User: The target is 39S ribosomal protein L53, mitochondrial-like isoform X1, from Centruroides.

Target sequence: MGLGHLQNLAATIFQPSVNPVAKATHTLLKEFHLKGIKRVEVKFDPFHPNVKSIRDFVYYLSAPRIRQSNVKCAFKTSVVNDRSEPTALVTIDSGHKYLFKTGNLTSLEVVQEFHKILQKHTPQEKIDEYSFTRRK

Starting minibinder: DPDVFEFDPDDAVGAAILNWAVDVLEAADDLSLDEKRRLFRRALRVIQRSAGMSPEERRRYVAAALRAPDRQ

Modelled complex:
Amino acid sequence: MGLGHLQNLAATIFQPSVNPVAKATHTLLKEFHLKGIKRVEVKFDPFHPNVKSIRDFVYYLSAPRIRQSNVKCAFKTSVVNDRSEPTALVTIDSGHKYLFKTGNLTSLEVVQEFHKILQKHTPQEKIDEYSFTRRK
Amino acid sequence: DPDVFEFDPDDAVGAAILNWAVDVLEAADDLSLDEKRRLFRRALRVIQRSAGMSPEERRRYVAAALRAPDRQ
Repeated sequence: MGLGHLQNLAATIFQPSVNPVAKATHTLLKEFHLKGIKRVEVKFDPFHPNVKSIRDFVYYLSAPRIRQSNVKCAFKTSVVNDRSEPTALVTIDSGHKYLFKTGNLTSLEVVQEFHKILQKHTPQEKIDEYSFTRRK
Repeated sequence: DPDVFEFDPDDAVGAAILNWAVDVLEAADDLSLDEKRRLFRRALRVIQRSAGMSPEERRRYVAAALRAPDRQ
């Protein structure tokens, strides 16, 4: 492990890659934030066969930049041993919930679906009124 | 439930070590699932207790936890 292992993980998150799947993942992770998200609840058994995607998701959301984007967002990760299917439950500020059954999804697919939720539910900055009216 | 562990969401180094520990245990074909779970639970406690250490030290202590007998 050592620093090289941890640096390699950080490098994967913050560097471009020639691998198209890794590049697509990295691009979407740059846009990750928790604004508009009230709670993320993750539950998985590490020895279930299809947990790579949810393990990656937990790791990605633990990044300081992403955590700092909404310090009020509750993030709960439960590691279980009952062979249950991995799930992520995302609650937005309105109270609406999205359930991810990540055992059927690749890491990129989980990132893509979470990104769609972010796109729908990110609070908008106020637009300068003069700029807005000039666009009519 | 004693078989449920709540992981610190702000510990990115710990998440990386957790993922490494799972990979190591999955590769250990000579261990039963019960042994893997026991060793993993021990590793999780070490991850939690080692949060103030360097990433290299943390991984070293977790690696020791994965291979130590139950007597410690």

All structures and binding verdicts here come from computation rather than experiment.

What does A15W do in the binder's first helix?

Model: Computed binding goes up. Alanine touches only the target's Y59, whereas tryptophan lies against F44, R55, V58, Y59 and T77 and hydrogen-bonds to the R55 backbone. The pose shifts: binder P9 gains a hydrogen bond to target R67, while binder A12 and A16 lose their contacts. The large ring probably fills space that alanine leaves empty. This design becomes the reference.

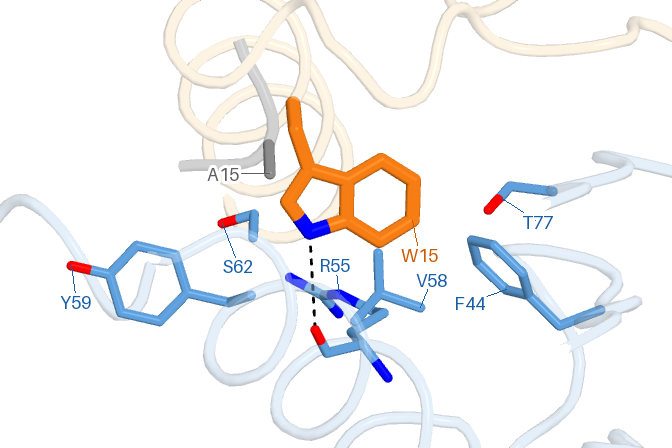
A15W with target F44, R55, V58, Y59, S62 and T77, showing the old side chain in gray, the new in orange and target residues in blue. In every panel, a dashed line is a polar contact in that particular model; the text goes by what most predictions agree on, which may be fewer bonds.

User: What about L18V, in the same helix?

Model: Predicted binding is weaker, so the reference stays. Leucine only grazes target V79, and valine makes no lasting contact. Binder F7 also stops resting against target T77, and binder W15 against target R55, suggesting that leucine helps seat its neighbours.

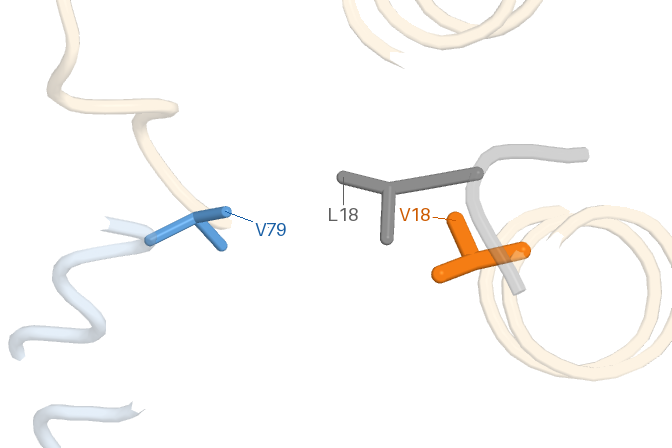
L18V beside target V79.

User: How does D8N+Y61R fare?

Model: The pair is superior by the score and is carried forward. Neither position, one in a loop and one in the third helix, touches the target steadily before or after, and binder D3 loses contact with target N81. The contacts don't explain the gain, and neither replacement can be credited alone.

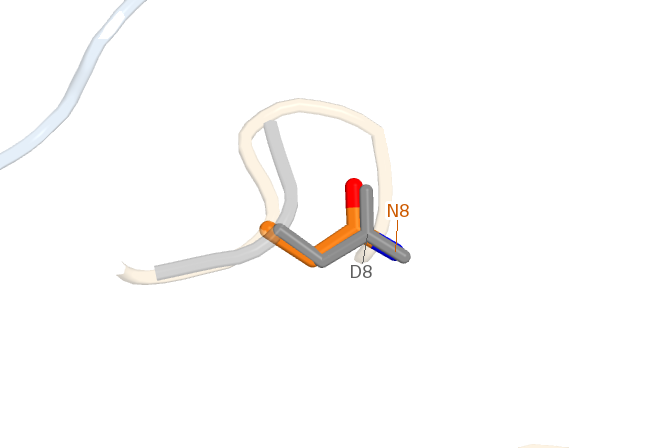
D8N, with no target residue near enough to draw.

User: And V13P, in the first helix?

Model: It is predicted to weaken binding and is dropped. Neither side chain has a steady partner on the target. Proline lacks a backbone NH and may disturb the helix that carries W15, though the contacts show no cause.

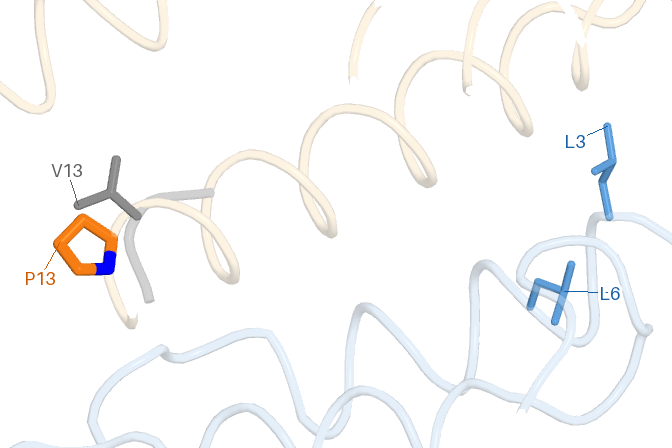
V13P with target L3 and L6.

User: What happens with F5V, on the binder's strand?

Model: Predicted binding is stronger, and this design is the new reference. Valine gives up phenylalanine's side-chain contact with target V79 but keeps the backbone hydrogen bond to it. Valine's branched shape favors strands, which may steady that pairing.

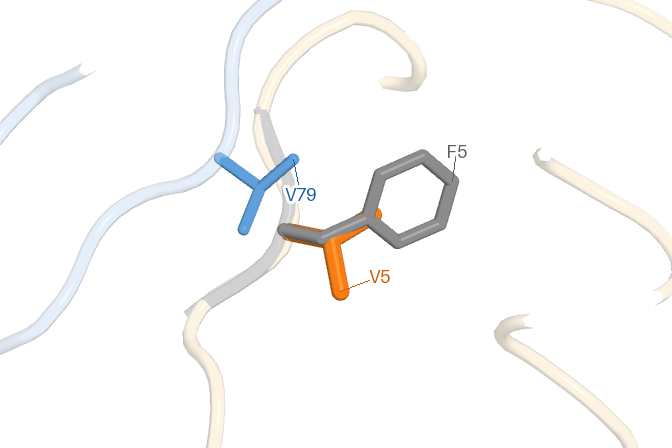
F5V beside target V79.

User: What does W15L do?

Model: Computed binding goes down, so tryptophan stays. Leucine still meets target V58 and Y59, but loses F44, T77 and R55, including the backbone hydrogen bond. Binder V22 gains contact with target R55, yet a smaller hydrophobic side chain seems unable to replace the ring's reach and NH donor.

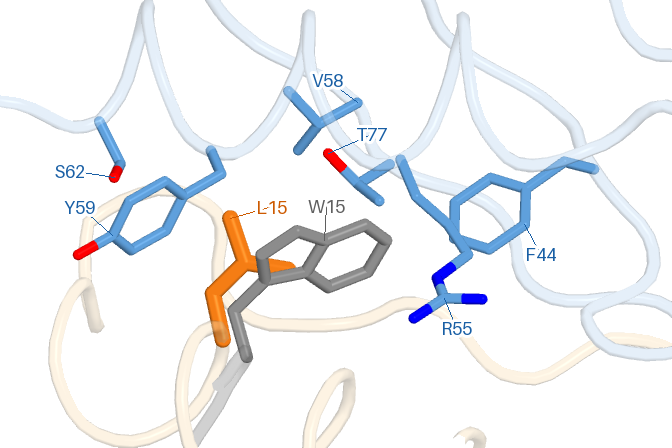
W15L with target F44, R55, V58, Y59, S62 and T77.

User: How about V5T+D23W?

Model: This design is far inferior by the score and is set aside. In the reference, binder V5 pairs with the backbone of target V79, and binder D23, in the first helix, forms a salt bridge with target R55. With both replaced, no reliable binding arrangement emerges. Losing the charge pair is a plausible cause, but this design cannot separate the replacements.

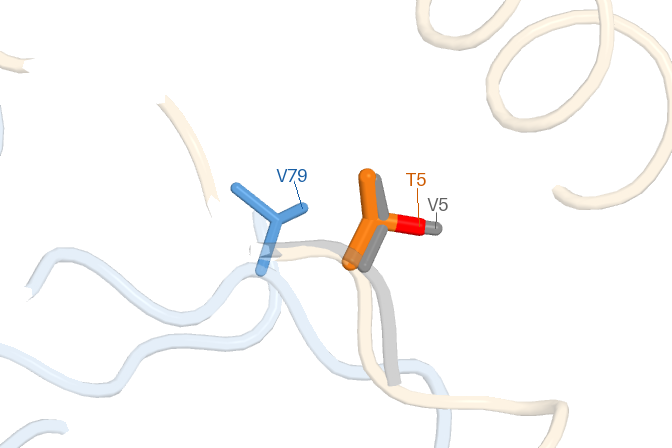
V5T beside target V79.

User: What comes of R41T, in the second helix?

Model: Predicted binding is much weaker, and arginine is kept. It only brushes target N81, while threonine has no steady contact and binder V22 picks up target R55. Such small contact changes don't account for so large a drop.

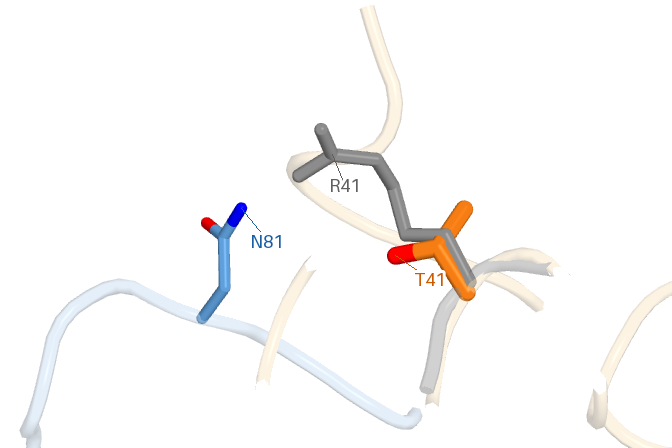
R41T beside target N81.

User: And L33Y, also in the second helix?

Model: Computed binding goes down sharply, leaving the reference unchanged. Like leucine, tyrosine lies against target F47, and it adds contact with R83 and hydrogen bonds to D45 and the N81 backbone. However, the pose shifts and binder R37 loses its salt bridge with target D45. The bulkier ring may make its new contacts at the expense of a better arrangement.

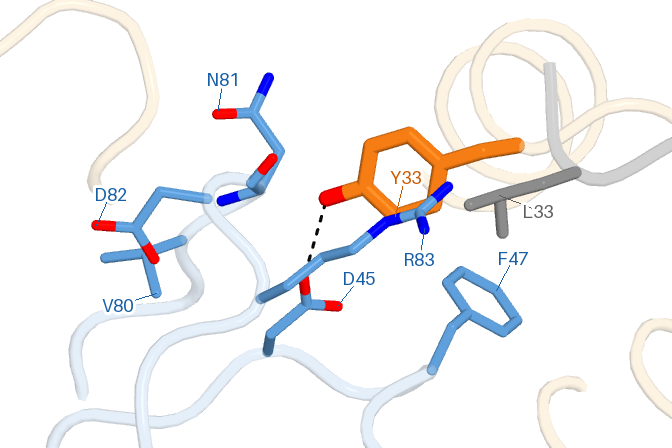
L33Y with target D45, F47, V80, N81, D82 and R83.

User: What about L33N?

Model: It is predicted to weaken binding greatly, so leucine remains. The short, polar asparagine loses target F47 and finds no other partner. Binder R37 gains a hydrogen bond to target N81 and binder V22 meets target R55, but these apparently fail to make up for the lost hydrophobic contact.

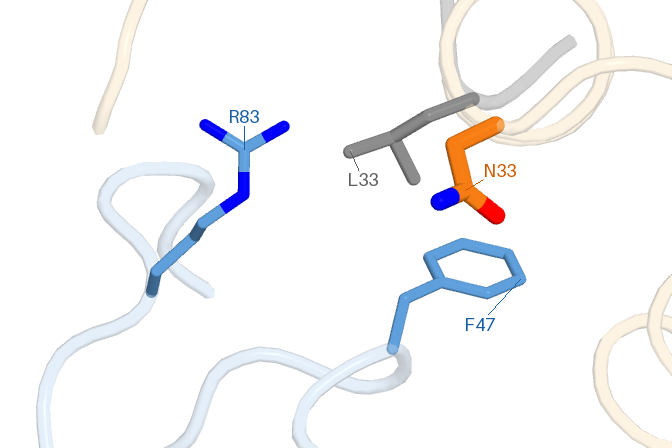
L33N with target F47 and R83.

User: How does V4E+W15H do?

Model: Predicted binding is far weaker, and neither replacement is kept. On the binder's strand, glutamate retains valine's contact with target V80 and adds S78, including a hydrogen bond. Histidine touches target V58, Y59 and S62 but loses F44, R55 and T77. That resembles the loss with W15L, so the smaller ring probably contributes, although the effect of V4E is unresolved.

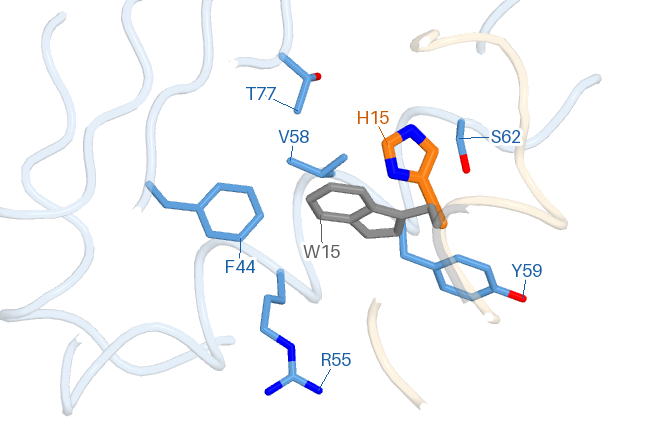
W15H with target F44, R55, V58, Y59, S62 and T77.

User: What does E6L+P9D do?

Model: The pair is inferior by the score and is discarded. Strand position 6 trades target K76 for S78. In the following loop, aspartate loses proline's contact with target F75 and its backbone hydrogen bond to R67. Binder W15 also lets go of target R55 and meets S62, while binder V22 and L44 gain contacts. The loop may be less well anchored, but either replacement could be responsible.

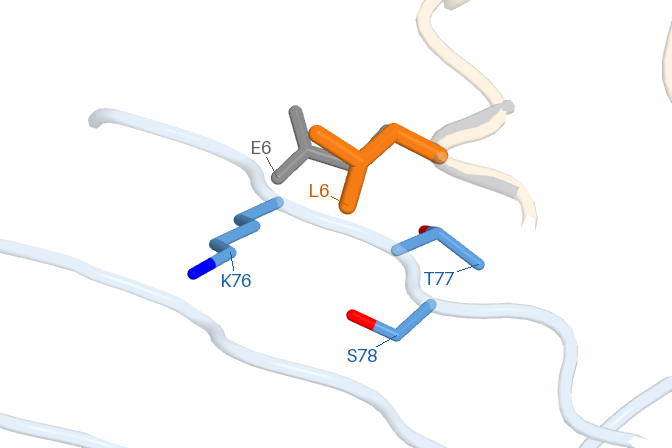
E6L with target K76, T77 and S78.

User: And N19Y, in the first helix?

Model: Computed binding goes down steeply, so the reference holds. Asparagine hydrogen-bonds to target R55, whereas tyrosine lies against R55 and F44 without those bonds. Despite some new contacts nearby, binder W15 loses its hydrogen bond to the target's R55 backbone, and binder P9 its bond to target R67. A compact polar side chain seems to fit here better than a large ring.

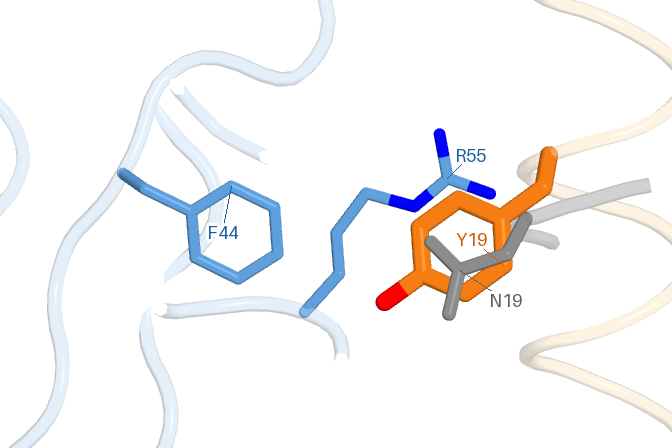
N19Y with target F44 and R55.

User: What happens with D23S?

Model: Predicted binding is much weaker, and aspartate stays. Neutral serine cannot form the salt bridge with target R55, and the binder has no dependable placement on the target. This single replacement suggests the charge pair is an anchor, and that losing it could be enough to explain V5T+D23W.

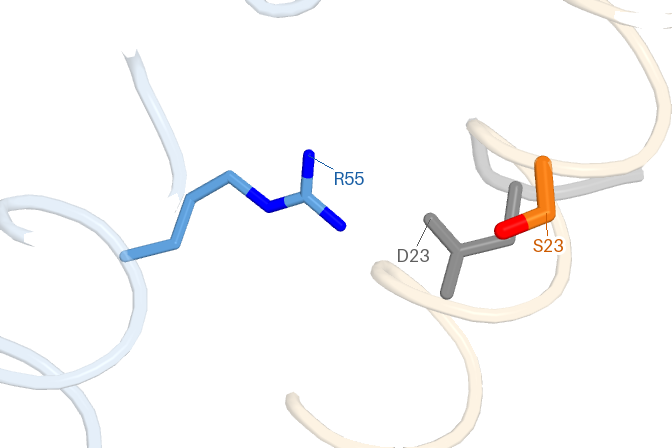
D23S beside target R55.

User: How does L33E fare?

Model: Computed binding is about level, and the reference keeps leucine. Glutamate gives up target F47 but forms a salt bridge with target R83. That bridge plausibly repays the lost hydrophobic contact, which asparagine cannot do, and it comes without the pose shift seen with tyrosine.

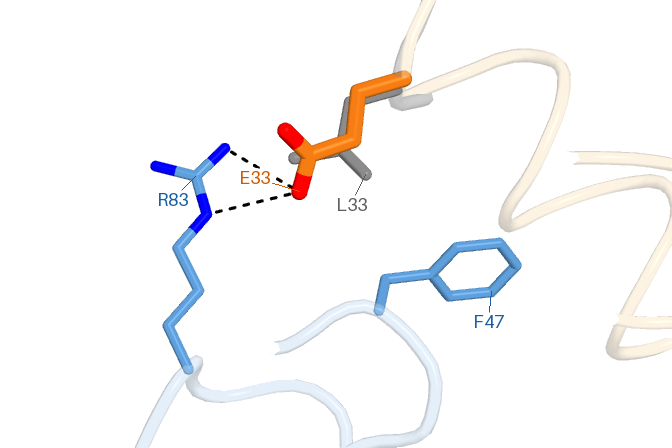
L33E with target F47 and R83.

User: What about V5Q+L25F?

Model: The pair is predicted to weaken binding substantially and is not adopted. Glutamine keeps the backbone hydrogen bond to target V79, and phenylalanine, in the first helix, meets target F47 as leucine does. Binder V4 and A12 gain contacts with target S78 and Y59, while binder P9 loses its hydrogen bond to target R67. These changes don't clearly explain the drop or single out either replacement.

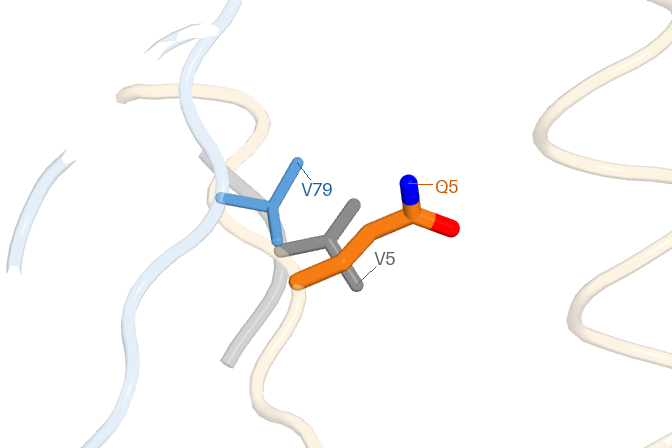
V5Q beside target V79.

User: Which design is best overall, and what does this target want from a binder?

Model: The best carries F5V+D8N+A15W+Y61R. Its predicted binding is much stronger than that of the starting design, and its interface is modelled with confidence.

Final sequence: DPDVVEFNPDDAVGWAILNWAVDVLEAADDLSLDEKRRLFRRALRVIQRSAGMSPEERRRRVAAALRAPDRQ

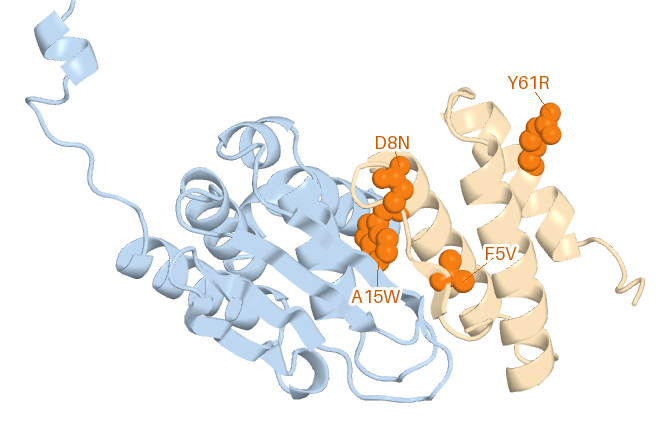
The final complex, with the target in pale blue, the binder in pale orange and side chains that differ from the start as orange spheres.

The predictions favor tryptophan at binder position 15, spanning target F44, V58, Y59 and T77 and hydrogen-bonding to the R55 backbone. Target R55 is also best served by a compact hydrogen-bonding side chain at binder position 19 and a negative charge at 23, here asparagine and aspartate.

Binder V5 and F7 pair through their backbones with target V79 and T77, and valine is preferred to phenylalanine at 5. In the adjoining loop, binder P9 meets target F75 and R67, and binder D10 forms a salt bridge with that arginine.

Around target P46 and F47, the modelled interface is largely hydrophobic, using binder V22, L25, L33 and F40, with binder R37 bridging to target D45. Position 33 suits leucine, or about equally a glutamate that reaches target R83.

The predictions argue against smaller side chains at binder position 15, removing the charge at 23, tyrosine at 19 or 33, asparagine at 33 and proline at 13. They also favor keeping binder L18 and R41, even though both make little direct contact with the target.